The target is a nitroreductase family deazaflavin-dependent oxidoreductase from Chloroflexota.

Target sequence: MEQKLQHILKNSFAIRIEHKGRRTGRVRVVEVTYYWNGSDQIILSGYPGRRDWVANMSSDPTVTIYTVEGNNWYQIPGQSRVIVSRSQRNHYILKYLDRWNRLPGNRRSIISLVIKSIQLKEKLHMPWWGPFYFVQKIFDKMPCVEIILNGTPEESNFPPPSASPIKM

Starting minibinder sequence: MLFLAALMILSAKGVSKKDKKKIKKVMDQIVEIMFNPSAASRLYNPDINKMTPEEKRRLRQEAFERAERELERLMREALA

Predicted structure:
Amino acid sequence: MEQKLQHILKNSFAIRIEHKGRRTGRVRVVEVTYYWNGSDQIILSGYPGRRDWVANMSSDPTVTIYTVEGNNWYQIPGQSRVIVSRSQRNHYILKYLDRWNRLPGNRRSIISLVIKSIQLKEKLHMPWWGPFYFVQKIFDKMPCVEIILNGTPEESNFPPPSASPIKM
Amino acid sequence: MLFLAALMILSAKGVSKKDKKKIKKVMDQIVEIMFNPSAASRLYNPDINKMTPEEKRRLRQEAFERAERELERLMREALA
């Protein structure tokens, strides 16, 4: 992976995901926050609630990632998978939250403490109790989609496609 | 501290259901602002397709600060 693209993926707040609508087959584009493992894995998550793009990506896993930040525009082919195991969801959502908290201008001491507390709880093999029970209920409602990057990234001379309006 | 304290208040027996509901609502807003690039724009009604990344960051920061102040206010009222 090119170093310019690695820098963009490491430091961007958001990316755009082109995918197909489940019911219409029409191309849709969403701007979303993500976790990148430094290699071929992107995890999409976000605030609790249902997302059309989760259902769409489950139905047709072929996606294209577009970078929207940095000095260069890239598009990257990928394949999506909706994560359903609660244990795997918790693991990836924590990585997603930790990345978000480390981004420039986003850092919050409170969020760092919550993340560290959950990590310690998991290390001690403790159940989800008291305040952790509330966090688990939030996590259970958050989207969690894995994208595996499976093609050569291409630099574009054109800006990324506009994000579609969020429909409820 | 503030978010963890709010989580503990939601588990406490001595806090009314009404106060817990108010606190949970603002906590849900904070979570949405954290992870939805367009959440803050819904509060202030700008078009994210016309915004630079710097403008989006500034708007999110302002929205977080507002929501954190509201959460702190509600927690004080719940414990008063």

All structures here are predicted, and each verdict on binding is computed from them rather than measured.

## Step 1: F3Y/P37L

With F3Y/P37L, the binder is predicted to bind less avidly than the starting design, which remains the reference, the best design so far. In that design, binder F3 in helix 1 rests on target I110, while loop residue P37 nestles among target F13, A14, E31, V32 and T33. The variant cannot be placed reliably on the target. Leucine may fit the niche less well than proline's compact ring, but the added hydroxyl at position 3 could also be responsible.

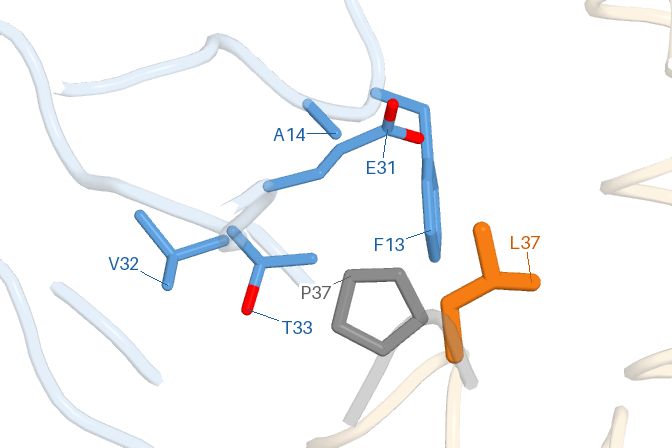
P37L beside target F13, A14, E31, V32 and T33, with the old side chain gray, the new one orange and target residues blue. Throughout, dashed lines are the polar contacts of just the one model drawn; the discussion ignores those that don't recur across predictions.

## Step 2: N36V/R42N

The N36V/R42N variant looks, in prediction, like a worse binder than the reference and is set aside. Binder N36, in the loop after helix 2, originally lies against target Y47, and R42 in helix 3 only grazes target Y47 and I166. No dependable binding mode emerges afterward. Asparagine adopts backbone angles that branched valine resists, so a distorted loop is one possible cause.

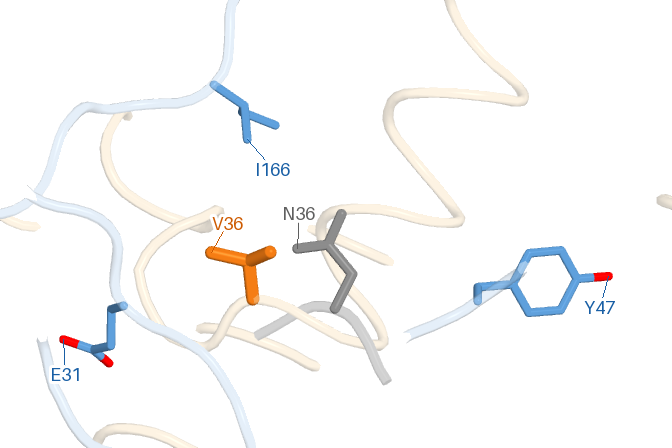
N36V near target E31, Y47 and I166.

## Step 3: M8R/N36R

Carrying M8R/N36R, the binder forms a weaker predicted interaction than the reference, which stays unchanged. Binder M8 in helix 1 has no lasting target contact to lose, whereas N36 adjoins target Y47. The variant's placement is uncertain. An arginine at position 36 might be repelled by nearby target R51, though the pair does not isolate that effect.

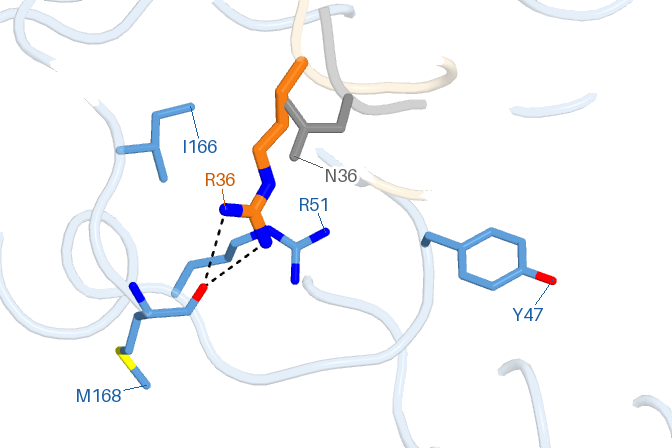
N36R near target Y47, R51, I166 and M168.

## Step 4: F3N/K56A

F3N/K56A is computed to be unfavorable for binding and is dropped. Asparagine replaces the binder ring that covers target I110. Alanine removes the helix 4 charge that pairs with target E31, although that charge also sits near the positive target R16. Either loss could matter, and the modelled complex is too uncertain to distinguish them.

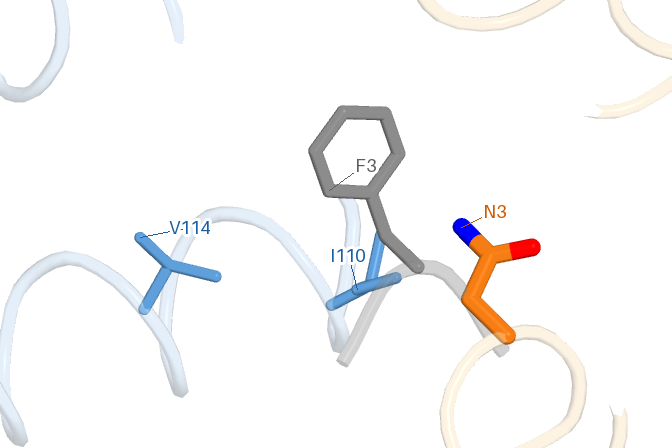
F3N near target I110 and V114.

## Step 5: M34F/S38V

With M34F/S38V, the binder is expected to bind about as before, so the reference stands. In helix 2, binder F34 keeps methionine's backbone hydrogen bond to target W100 and its packing against W100 and I111, and also reaches R108. In helix 3, binder V38 leans on target I166, which serine only brushes. However, the binder shifts, parting its L7 from target F134 and its P37 from target A14 and E31. The gains and losses appear to cancel.

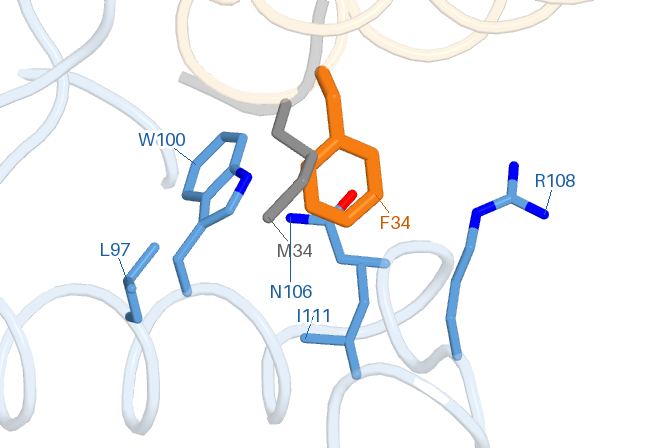
M34F among target L97, W100, R108 and I111.

## Step 6: K24W

The K24W variant is modelled as a far better binder than the reference and takes its place. Lysine at this helix 2 position has no consistent partner, but tryptophan lies against target F134. Binder D28 also settles against target Y47, while binder F64 leaves target R108. As the only substitution, K24W earns the credit, probably because its broad indole ring buries exposed aromatic surface on the target.

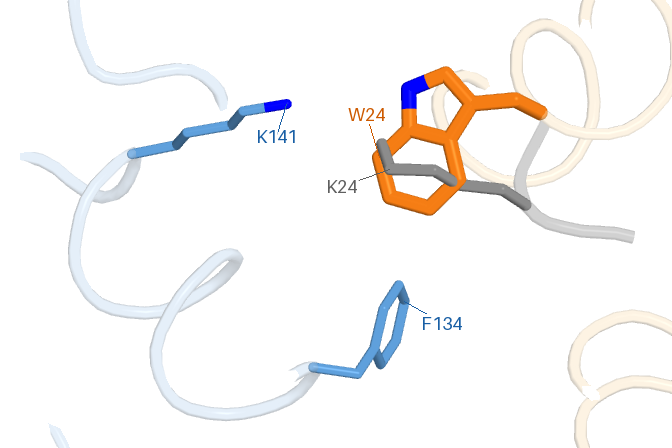
K24W near target F134 and K141.

## Step 7: N36P/R60E

Carrying N36P/R60E, the binder makes a weaker computed interaction than the reference, and neither substitution is kept. Binder N36 now only skims target Y47 and R51, whereas P36 makes a backbone hydrogen bond with Y47 and meets target Y96, L97 and W100. In helix 4, position 60 trades packing on target F13 for a salt bridge with R108. Yet the binder moves, and its M34 loses hold of target W100 and I111. That displacement may cost more than the new contacts return.

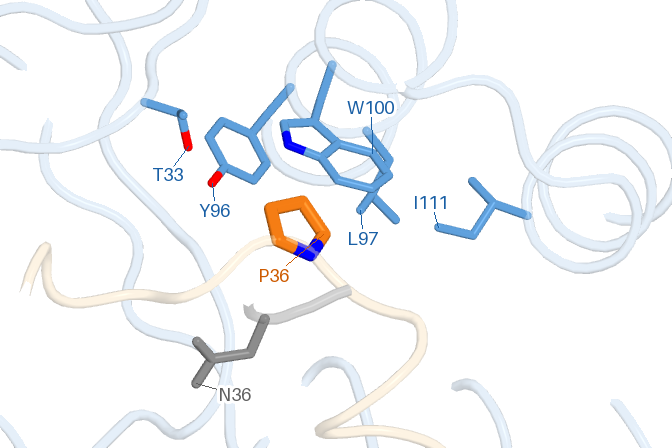
N36P, with the old binder laid onto the new pose, near target T33, Y96, L97, W100 and I111.

## Step 8: I48Y/K56Y

I48Y/K56Y is predicted to be strongly unfavorable for binding and is discarded. Both original binder residues engage target E31, loop residue I48 by packing and K56 through a salt bridge. The variant has no trustworthy docked arrangement. Tyrosine cannot replace the positive charge, and two bulky rings may crowd this site.

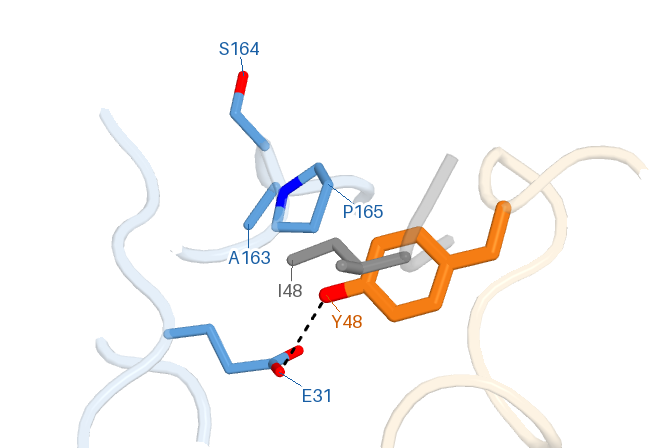
I48Y near target E31, A163, S164 and P165.

## Step 9: M8F

With M8F, the binder is predicted to bind much as before, and the reference is retained. Neither methionine nor phenylalanine at this helix 1 position holds a contact with the target, which plausibly explains the indifference. Binder F64 returns to target R108 without evident benefit.

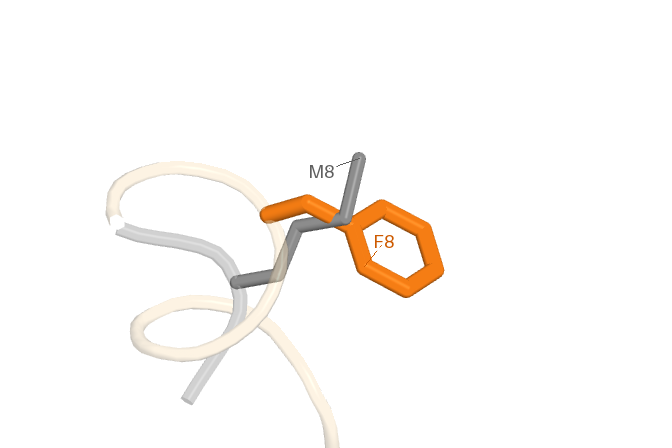
M8F, with no target residue close enough to be drawn.

## Step 10: V31I/F35T

The V31I/F35T variant looks neither better nor worse than the reference in prediction and is not adopted. In helix 2, binder I31 keeps valine's contact with target Y47 and extends to I138. Binder T35 gives up the ring's packing on target Y47, L97, W100 and I111, but stays against G46 and Y96 and preserves the backbone hydrogen bond to T33. It also hydrogen bonds to the backbone of target Y47. This bond and the larger I31 may compensate for the missing ring.

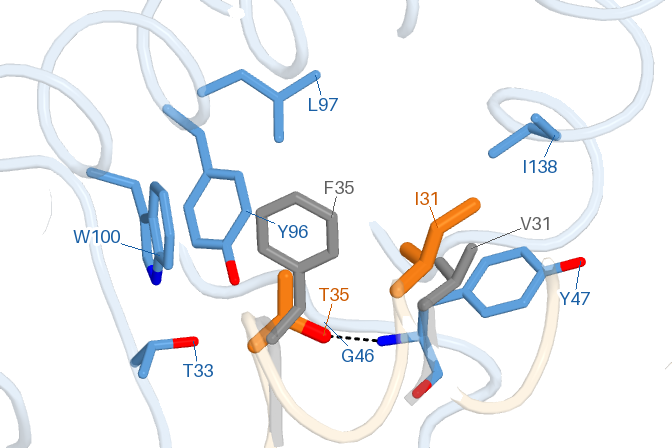
F35T and V31I among target T33, G46, Y47, Y96, W100 and I138.

## Step 11: A39I

Carrying A39I, the binder forms a predicted interaction that roughly matches that of the reference, so alanine stays. This helix 3 position has no stable target contact before or after. The extra hydrophobic bulk presumably finds nothing on the target to bury.

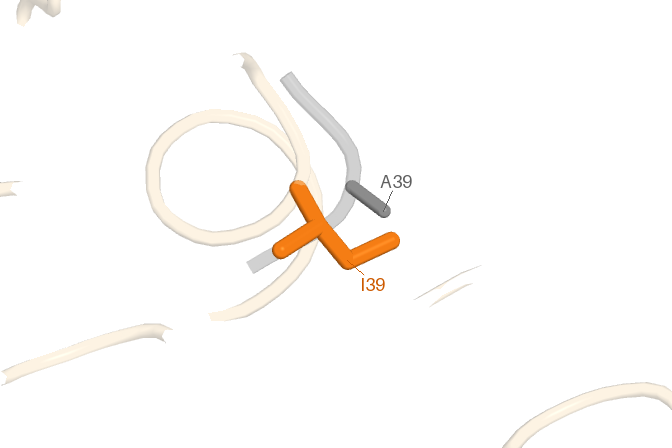
A39I, with no target residue within drawing range.

## Step 12: D28E/S38Q

D28E/S38Q is computed to be favorable for binding and gives the new reference. In helix 2, binder E28 retains aspartate's hydrogen bond and packing with target Y47 and adds a salt bridge to K141. Binder Q38 stays against target I166 and gains a hydrogen bond to the backbone of S164. Elsewhere, binder L10 meets target F134 and binder W24 reaches target I138. Both longer side chains seem to span gaps their predecessors cannot, though their contributions are not separated.

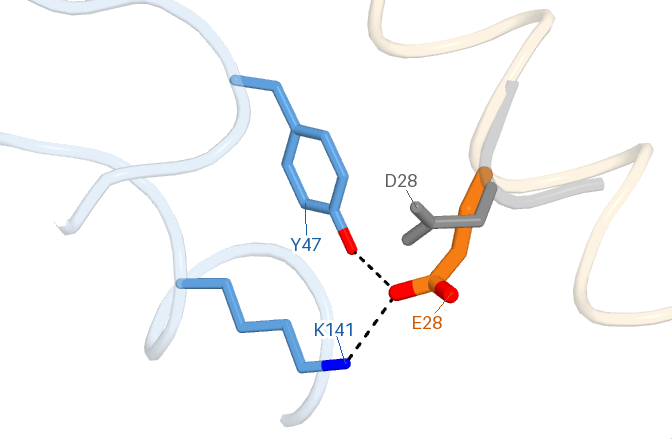
D28E beside target Y47 and K141.

## Step 13: F64L/M75I

With F64L/M75I, the binder is expected to bind more avidly, and both helix 4 substitutions enter the reference. Binder F64 lies against target R108, but the smaller leucine hardly reaches it, and binder E68 now forms a salt bridge with that arginine. Binder L7 loses contact with target F134. Removing the ring may free the arginine to pair with an acid. Position 75 has no persistent target contact in either form, although an indirect contribution remains possible.

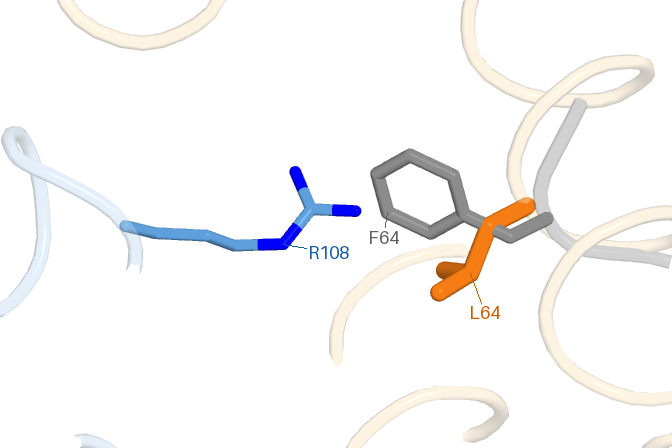
F64L beside target R108.

## Step 14: S11E/E28K

The S11E/E28K variant is modelled as a far worse binder than the reference and is rejected. Binder K28 loses all of glutamate's interactions with target Y47 and K141. In helix 1, S11 lightly touches target G130, P131 and F134, whereas E11 holds no contact. Binder L10 and W24 also leave target F134, and binder F3 leaves target I110. Repulsion from K141 is a likely factor, but a new charge beside the hydrophobic patch could also do harm.

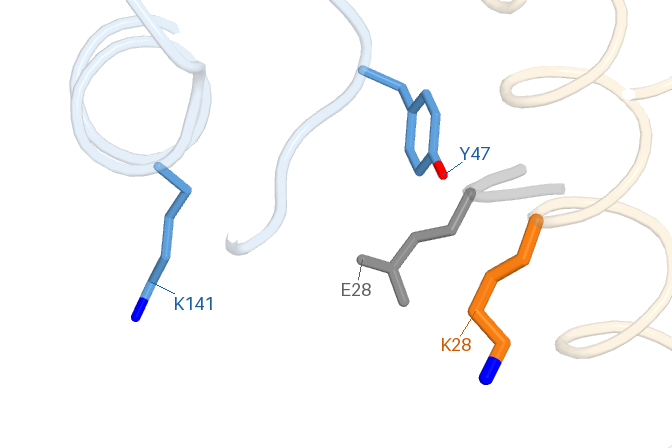
E28K near target Y47 and K141.

## Step 15: V31T/N36W

Carrying V31T/N36W, the binder has a far weaker predicted interaction than the reference, and the pair is dropped. Binder V31 normally sits against target Y47 and I138, with N36 at the fringe of target Y47 and R51. The variant's position is unresolved, so explanations are tentative. Threonine brings a hydroxyl into a nonpolar contact, and tryptophan may not suit the loop's shape.

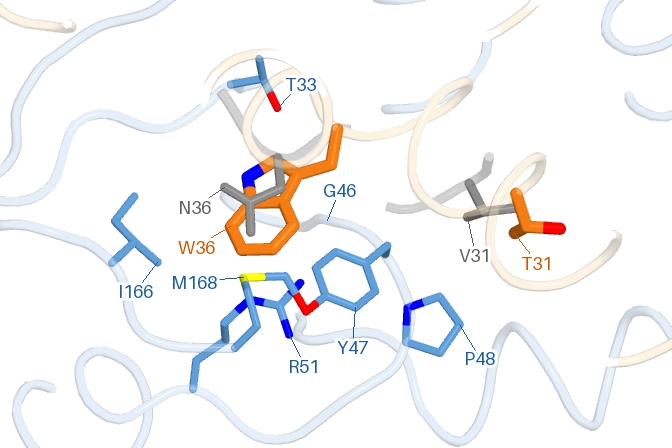
N36W and V31T near target Y47, P48, R51, I166 and M168.

## Step 16: M8F/M34Q

M8F/M34Q is predicted to be highly unfavorable for binding and is not carried forward. Binder position 8 now touches target P131 as either methionine or phenylalanine. Binder Q34 keeps the backbone hydrogen bond and packing with target W100 but loses I111, and the salt bridge from binder E68 to target R108 disappears. Since M8F is neutral in step 9 and F34 is tolerated in step 5, the likelier cause is a polar amide in a hydrophobic site.

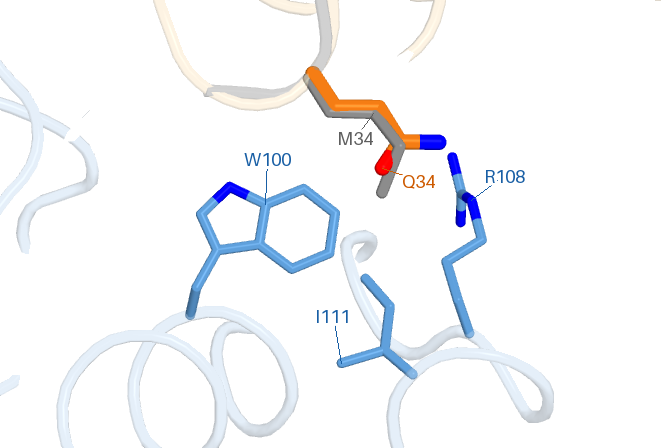
M34Q near target W100, R108 and I111.

## Step 17: M8F/P46V

With M8F/P46V, the binder is predicted to bind more avidly and becomes the reference. Binder F8 rests on target P131 as methionine does, and loop position 46 has no regular target contact as proline or valine. Binder Q38 gains packing against target E31, but the contacts do not clearly explain the improvement. A better fit on P131 or a subtly reshaped loop could contribute.

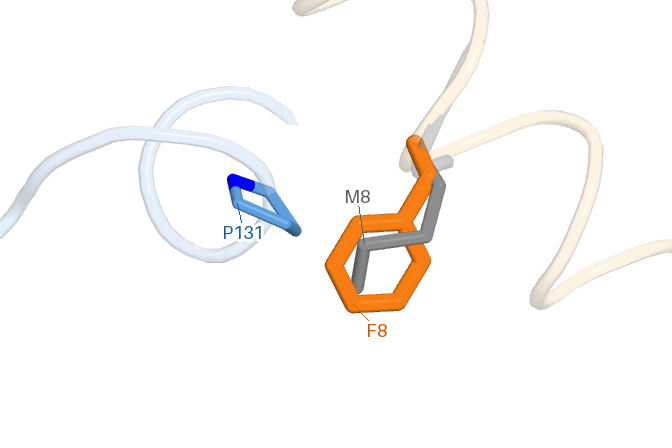
M8F beside target P131.

## The resulting design

The best design overall is that of step 17, M8F/K24W/D28E/S38Q/P46V/F64L/M75I. It has a confidently modelled interface and is predicted to bind far better than the starting design.

Final sequence: MLFLAALFILSAKGVSKKDKKKIWKVMEQIVEIMFNPQAASRLYNVDINKMTPEEKRRLRQEALERAERELERLIREALA

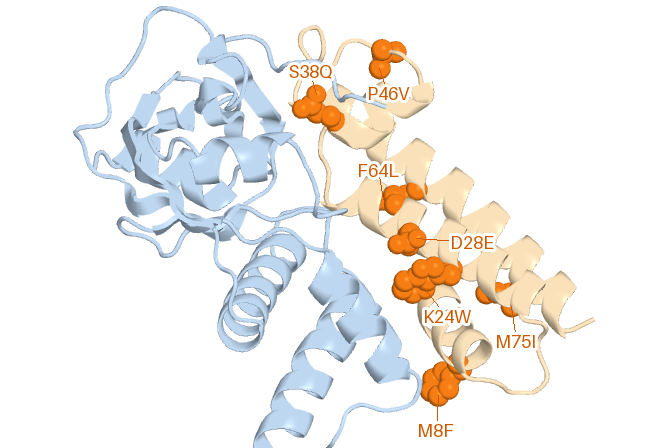
The whole final complex, with the target pale blue, the binder pale orange and side chains that differ from the start as orange spheres.

The predictions favor hydrophobic coverage of the target's exposed helical surfaces. The clearest case is tryptophan at binder position 24, against target F134, K137 and I138, while nonpolar helix 1 residues cover target I110, L113, P131 and F134. At the center, they favor nonpolar side chains at binder positions 31 and 34, facing target Y47 and W100 respectively. Binder positions 34 and 35 also supply backbone hydrogen bonds, and 35 tolerates threonine, at least alongside I31.

Around this core, the favored designs offer polar partners of suitable length and charge: binder E28 for target Y47 and K141, binder Q38 for the backbone of target S164, binder K56 for target E31, and binder E68, with leucine at 64, for target R108.

The evidence on what to avoid comes from paired substitutions and is less specific. It argues for leaving binder N36, P37 and I48 intact, and against adding polarity at 3, 31 or 34, placing an acid at 11, reversing the charge at 28 or removing it at 56. Extra bulk alone brings no predicted gain where it fails to reach the target.